# Fitting a nanobody to a TRASH domain protein

A helical tyrosine, offering both a ring to pack against and a hydroxyl for hydrogen bonding, marks this site on a TRASH domain-containing protein from Lachnospiraceae. None of these binders has been made or assayed: structures and binding effects alike are computed.

Target: MKEAHCKHCGKRIYNDEIALNIKIFGKQVGYIRCYDCLSEFLGCKSDKLRKTSLFYKNTGCSIFQVKYTYEGEPNE

Starting nanobody: EVQLVESGGGVVQPGGSLRLSCVASRIISTLDAMAWYRQTPGNQRDWLATIGTKGRTLYADSVKGRFTVSRDNAKNTVYLQMNSLRPEDTALYYCRDILDDYWGQGTLVTVSS

Predicted complex (target, then binder):
């Protein structure tokens, strides 16, 4: 399983970020953004996106139950 | 809390145009990031376009160049301008407040000769 990176800024991203992009844009989204870049694009705070992801995850949204990328230690 | 109502659907010939509106009520401030989706019978809702609070836009490949999303924050309204319509654009069209996951009831667009 490979690391994933934001297409806009290049920083490491994790499963919940990828899931949120898919939830908003669908599986055909070709441009996954991290929370910081996505929040700037949408015009909201990144904390709002993290809370939105948590809401979907906690209510059982299947998109947020999939493993998309390696979730190792930060800065690996 | 937020209530979304779509309007502007109807019957149009192939090659024609329609402008859909999505009006939000029970909102205290500016609309959040909004998106348009459509659904045909027996299928999932397909994402079409997203517009951020500052007007940045993104489109699905299937509608890029034909559809334009816009917003009027003073009216708490988001629009979807649909040009060069095709029979496969026939669907129920929904707007969505994507951050709080509110949906409208949809407006029907039929493209047929």
């Amino acid at each position: 399983m490979k690391e994933a990176h934001c297409k806009h800024c290049g920083k490491r991203i994790y499963n919940d970020e990828i899931a949120l992009n898919i939830k908003i844009f669908g599986k055909q989204v070709g441009y996954i953004r991290c929370y910081d870049c996505l929040s700037e694009f949408l015009g909201c705070k990144s904390d709002k996106l993290r809370k939105t992801s948590l809401f979907y995850k906690n209510t059982g949204c299947s998109i947020f139950q999939v493993k998309y990328t390696y979730e190792g230690e930060p800065n690996e | 809390e937020v209530q979304l109502v779509e309007s502007g659907g109807g019957v149009v010939q192939p090659g024609g145009s329609l402008r859909l509106s999505c009006v939000a009520s029970r909102i205290i401030s500016t609309l959040d990031a909004m998106a348009w989706y459509r659904q045909t019978p027996g299928n999932q809702r397909d994402w079409l376009a997203t517009i951020g609070t500052k007007g940045r836009t993104l489109y699905a490949d299937s509608v890029k160049g034909r559809f334009t999303v816009s917003r009027d924050n003073a009216k708490n309204t988001v629009y979807l301008q649909m040009n060069s319509l095709r029979p496969e654009d026939t669907a129920l069209y929904y707007c969505r407040d994507i951050l709080d996951d509110y949906w409208g009831q949809g407006t029907l667009v039929t493209v047929s000769s």

Numbering is sequential along each chain, with no antibody scheme. The nanobody's CDR3 meets that tyrosine, Tyr56, along with the target's Ile24 and Lys48, while CDR2 covers the target's Phe25, Phe41 and Leu42. All mutations are in the binder, and each variant is made from the incumbent, the best design so far.

## Variant 1

Problem: After L58Y/I98R, how well does this binder bind?

Solution: Much less well, by prediction. Leu58 in CDR2 originally packs against the target's Phe25 and Phe41, and Ile98 in CDR3 against its Ile24 and Leu42. The variant has no reliable pose. A charge may suit that greasy surface poorly, but either mutation could be responsible.

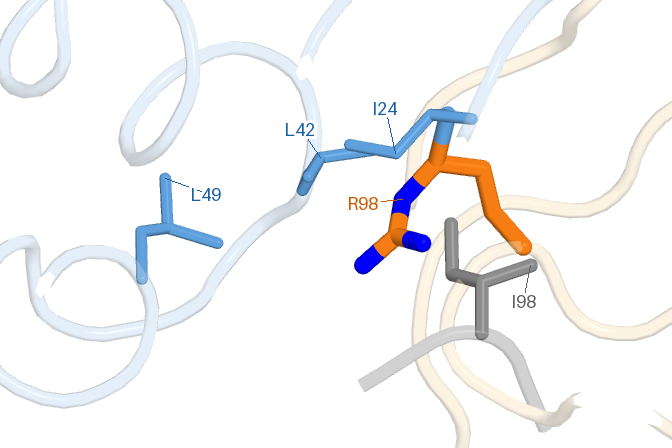
I98R beside the target's Ile24, Leu42 and Leu49, with the old side chain gray, the new one orange and target residues blue. Throughout, dashed lines are the polar contacts of just the one model drawn; a bond that most other predictions lack is treated as absent in the text.

## Variant 2

Problem: What does R56E do to binding?

Solution: It sharply weakens predicted binding. Both side chains at this CDR2 position pack against the target's Phe41, so charge is the likelier cause: glutamate may repel the target's nearby Glu40.

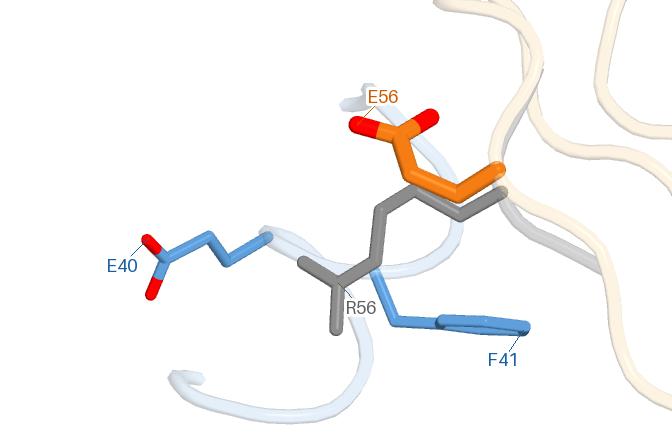
R56E beside the target's Glu40 and Phe41.

## Variant 3

Problem: Does T53E/R56W retain, exceed or fall short of the incumbent's binding?

Solution: It is predicted to fall far short. Thr53 in CDR2 hydrogen-bonds to the target's backbone at Leu42 and Gly43, and Arg56 rests on the target's Phe41. No dependable pose emerges. Glutamate cannot donate a hydrogen bond as threonine's hydroxyl does, though tryptophan's bulk could also matter.

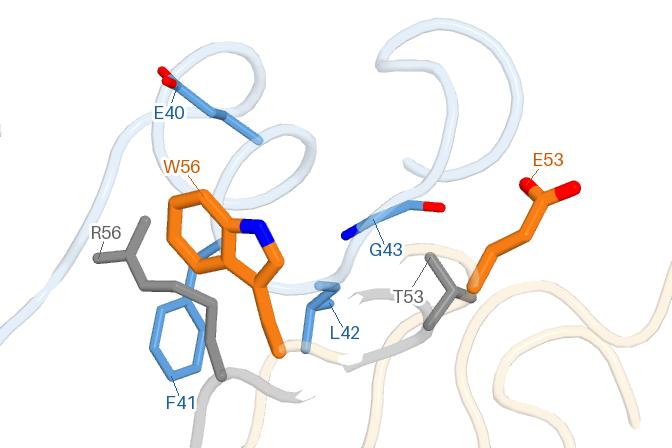
T53E/R56W near the target's Glu40, Phe41, Leu42 and Gly43.

## Variant 4

Problem: How well does the binder bind after R56K/L58M?

Solution: Better, by prediction, and this becomes the incumbent. Lys56 still packs against the target's Phe41, and Met58 against its Phe25 and Phe41, while the binder's Thr53 loses one hydrogen bond to the target's Leu42. Flexible side chains may fit the rings better, but the contacts single out neither mutation.

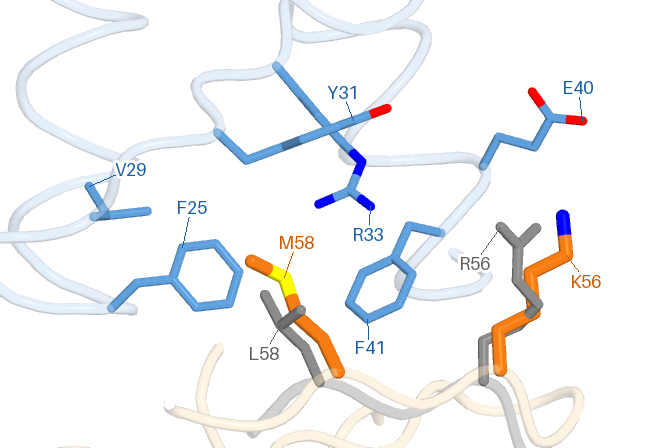
R56K/L58M near the target's Phe25, Glu40 and Phe41.

## Variant 5

Problem: What does R96Y do to binding?

Solution: It greatly weakens modelled binding. Arg96 in CDR3 hydrogen-bonds to the target's Tyr56 but sits near its like-charged Lys23. Tyrosine removes that repulsion and hydrogen-bonds to both, yet the binder's Thr53 stops packing on the target's Gly43. Perhaps the ring shifts the whole nanobody.

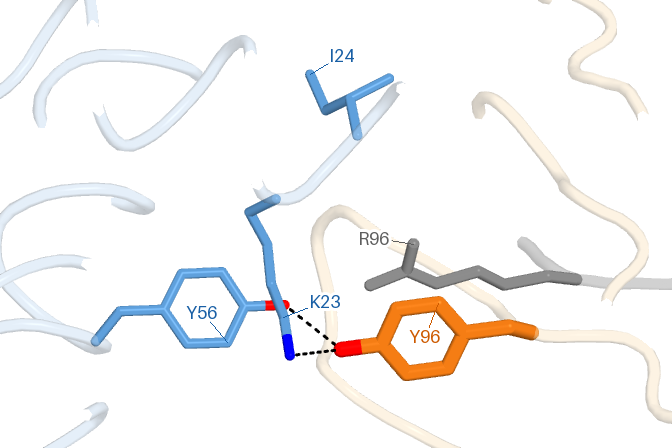
R96Y beside the target's Lys23, Ile24 and Tyr56.

## Variant 6

Problem: Does A33V/D101N match the incumbent's binding?

Solution: It falls far short in the prediction. Val33 in CDR1 packs against the target's Leu42 as alanine does. Asn101 in CDR3 keeps aspartate's hydrogen bond to the target's Tyr56 and adds packing there and on Phe55. Despite other gains, framework Tyr37 loses its bond to the backbone of the target's Ile24, possibly a costly trade.

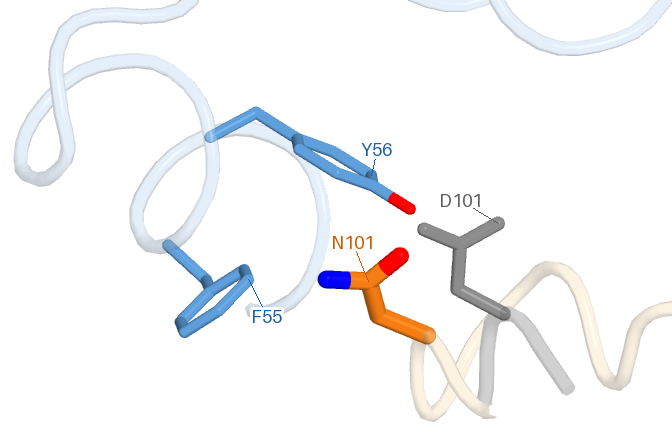
D101N beside the target's Phe55 and Tyr56.

## Variant 7

Problem: After R96K/I98R, how well does this binder bind?

Solution: Far less well, by prediction, with no trustworthy pose. Position 96 stays positive near the target's Lys23, and arginine replaces an isoleucine packed against the target's Ile24. Both variants containing I98R lack a clear pose, which casts suspicion on it without isolating it.

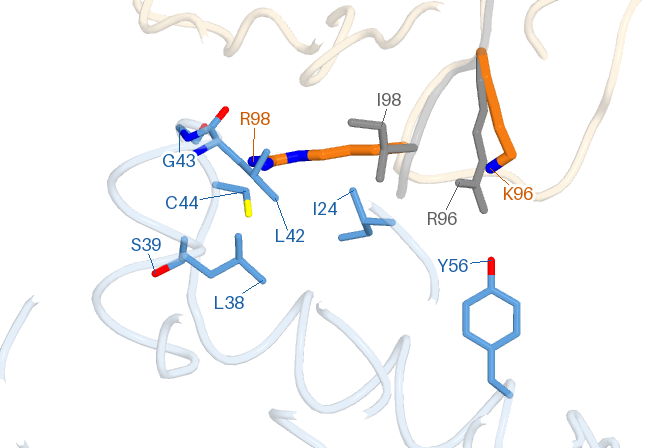
R96K/I98R laid onto the earlier design's pose, near the target's Ile24, Leu42 and Tyr56.

## Variant 8

Problem: What does R96H do to binding?

Solution: Predicted binding drops steeply. Histidine only grazes the target's Tyr56, losing arginine's hydrogen bond, although the binder's Ile98 gains a backbone bond to that tyrosine. A rigid ring again seems awkward here.

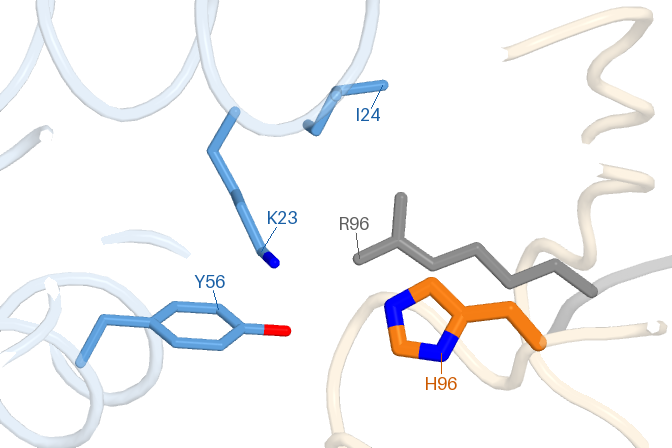
R96H beside the target's Lys23, Ile24 and Tyr56.

## Variant 9

Problem: Does L99Y retain, exceed or fall short of the incumbent's binding?

Solution: It is expected to fall far short. Leu99 in CDR3 packs against the target's Cys44 and Lys48, whereas tyrosine lies against Lys48 and Thr52. The salt bridge to Lys48 passes from the binder's Asp100 to its Asp32, suggesting that the larger ring disturbs the loop's fit.

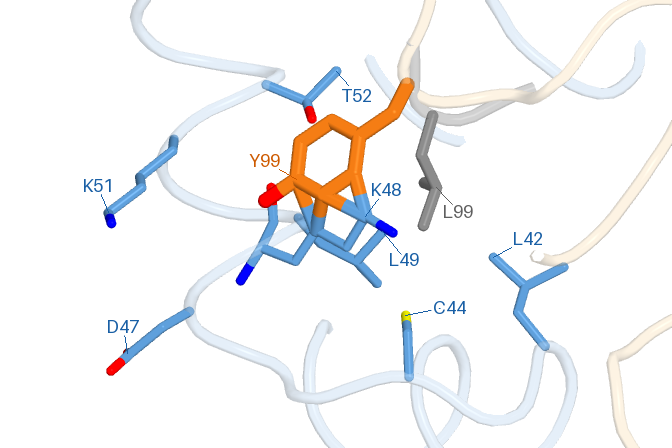
L99Y near the target's Cys44, Lys48 and Thr52.

## Variant 10

Problem: How well does the binder bind after L99V/D101E?

Solution: Much less well, by prediction, and its placement is uncertain. Valine shortens the side chain that reaches the target's Cys44 and Lys48, while glutamate lengthens the one bonded to its Tyr56. Either could spoil the spacing.

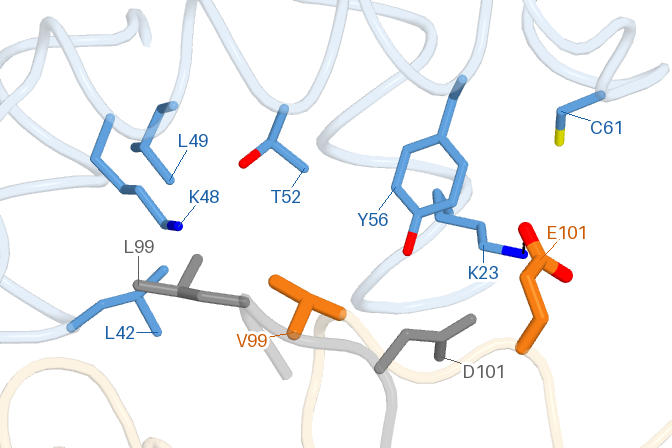
L99V/D101E near the target's Lys48, Thr52 and Tyr56.

## Variant 11

Problem: What does R96A do to binding?

Solution: It strengthens predicted binding and joins the incumbent. Alanine makes no lasting contact, giving up both the bond to the target's Tyr56 and the repulsion with its Lys23. The binder's Ile98 gains a backbone bond to Tyr56, and its Leu99 trades the target's Cys44 for Leu49 and Thr52. Tyrosine and histidine also remove the charge, so small size probably matters too.

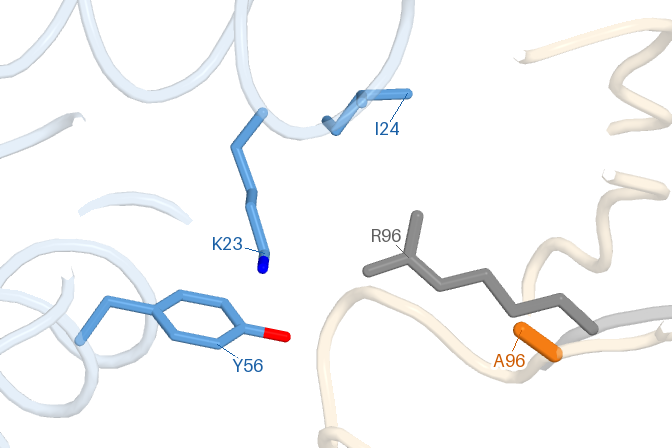
R96A beside the target's Lys23, Ile24 and Tyr56.

## Variant 12

Problem: Does G52E/D100R match the incumbent's binding?

Solution: It is computed to fall far short. In CDR2, Glu52 packs against the target's Leu42, which glycine only brushes, and neighbouring Thr53 loses its backbone bond to that leucine. In CDR3, Arg100 turns a salt bridge with the target's Lys48 into repulsion. Both changes plausibly hurt.

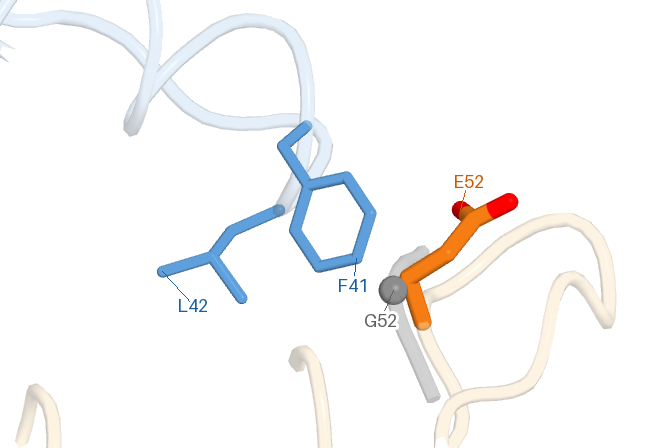
G52E beside the target's Phe41 and Leu42.

## Variant 13

Problem: After I98F/L99V, how well does this binder bind?

Solution: Far less well, by prediction, with no convincing pose. In the incumbent, Ile98 packs against the target's Lys23 and Ile24, and Leu99 against its Leu42, Lys48, Leu49 and Thr52. Phenylalanine may crowd the first patch, or valine may underfill the second.

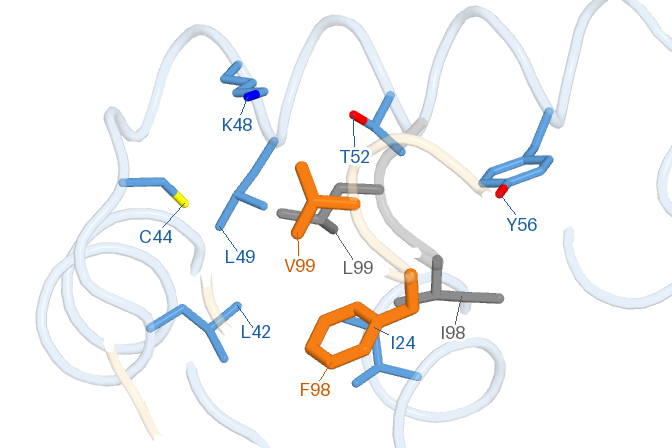
I98F/L99V near the target's Ile24, Leu42, Leu49 and Thr52.

## Variant 14

Problem: What does L99I/D101N do to binding?

Solution: It weakens modelled binding. Asn101 reproduces aspartate's contacts with the target's Phe55 and Tyr56. Ile99 keeps the backbone bond to the target's Thr52 but no longer packs against it or Leu42. Leucine's shape seems to matter, though the lost charge could contribute.

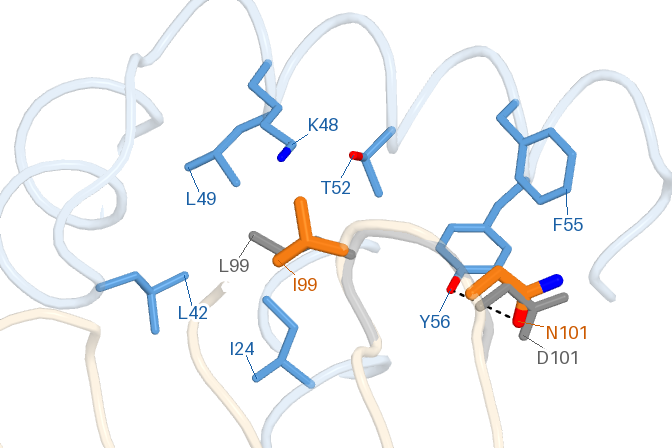
L99I/D101N near the target's Leu42, Thr52, Phe55 and Tyr56.

## Variant 15

Problem: Does T50N/D101E retain, exceed or fall short of the incumbent's binding?

Solution: It is predicted to fall far short. Position 50 in CDR2 only skims the target with either side chain. Glu101 still packs against the target's Tyr56 but loses the hydrogen bond and the contact with Phe55, perhaps through its extra length. The binder's Lys56 also leaves the target's Phe41.

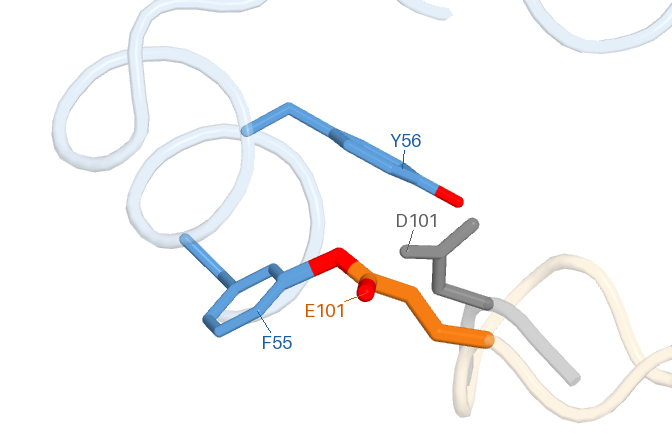
D101E beside the target's Phe55 and Tyr56.

## Variant 16

Problem: How well does the binder bind after D32N/I98V?

Solution: Better, by prediction, so both mutations enter the incumbent. Asn32 in CDR1 gives up aspartate's salt bridge to the target's Lys48. Val98 keeps isoleucine's contacts and adds packing against the target's Tyr56, while the binder's Leu99 stops packing on Thr52. The smaller valine may seat more snugly, but neither mutation is tried alone.

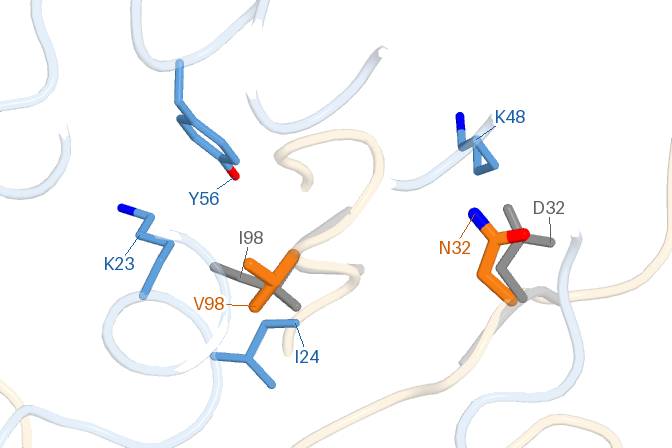
D32N/I98V near the target's Lys23, Ile24, Lys48 and Tyr56.

## Variant 17

Problem: What does M58W do to binding?

Solution: It greatly weakens predicted binding. Tryptophan packs against the target's Phe25 and Phe41 as methionine does, but the binder's Leu99 loses touch with the target's Leu42. The bulky ring may wedge the partners apart.

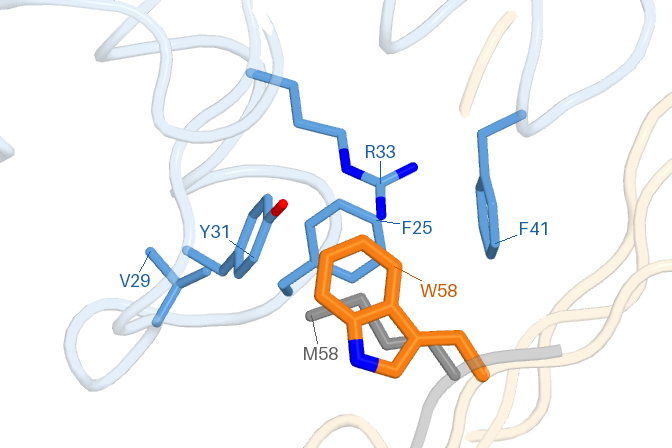
M58W near the target's Phe25, Val29 and Phe41.

## Variant 18

Problem: Does T50Y/D101F match the incumbent's binding?

Solution: It is expected to fall far short, and no credible pose appears. Thr50 now packs against the target's Phe41, where tyrosine may not fit, and phenylalanine cannot make Asp101's hydrogen bond to the target's Tyr56. Their effects cannot be separated.

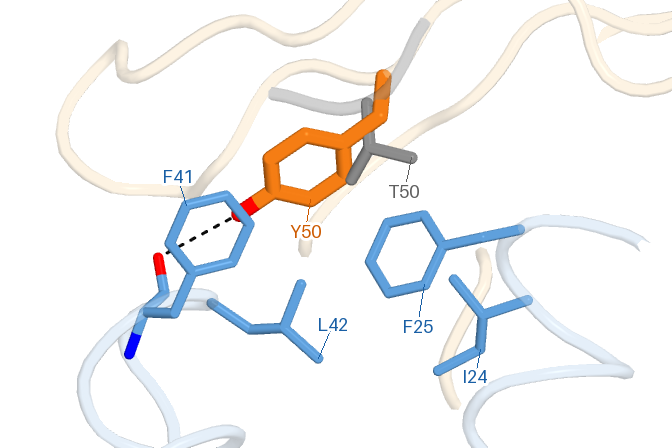
T50Y near the target's Ile24, Phe25, Phe41 and Leu42.

## What this target wants

The best design is variant 16, carrying D32N/R56K/L58M/R96A/I98V. It has a confidently modelled interface and is predicted to bind far better than the starting nanobody.

Final nanobody: EVQLVESGGGVVQPGGSLRLSCVASRIISTLNAMAWYRQTPGNQRDWLATIGTKGKTMYADSVKGRFTVSRDNAKNTVYLQMNSLRPEDTALYYCADVLDDYWGQGTLVTVSS

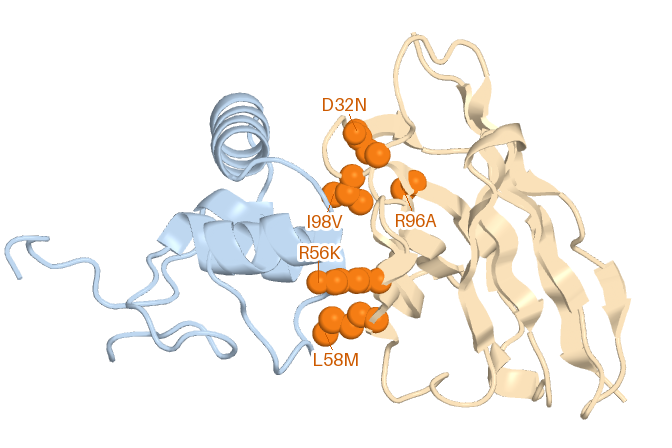
The final complex, with the target pale blue, the binder pale orange and side chains that differ from the start as orange spheres.

The predictions favor modest, nonpolar side chains in CDR3: alanine at 96, valine at 98 against the target's Lys23, Ile24 and Tyr56, and leucine at 99 against its Leu42, Lys48 and Leu49. Short acids follow, with Asp100 bridging to the target's Lys48 and Asp101 bonding to its Tyr56.

In CDR2, they favor a positive side chain at 56 and a flexible, hydrophobic one at 58, over the target's phenylalanines, with Thr53 holding its backbone at Leu42 and Gly43. The binder's Ala33 on the target's Leu42, and its framework Tyr37 and Trp47 at the target's Ile24 and Phe25, complete the interface.

The predictions disfavor large rings at binder positions 58, 96 and 99, and glutamate at 56. Paired mutations also caution against arginine at 98 or 100, glutamate at 52, 53 or 101, and valine or isoleucine at 99. Here, fit appears to matter more than added contacts.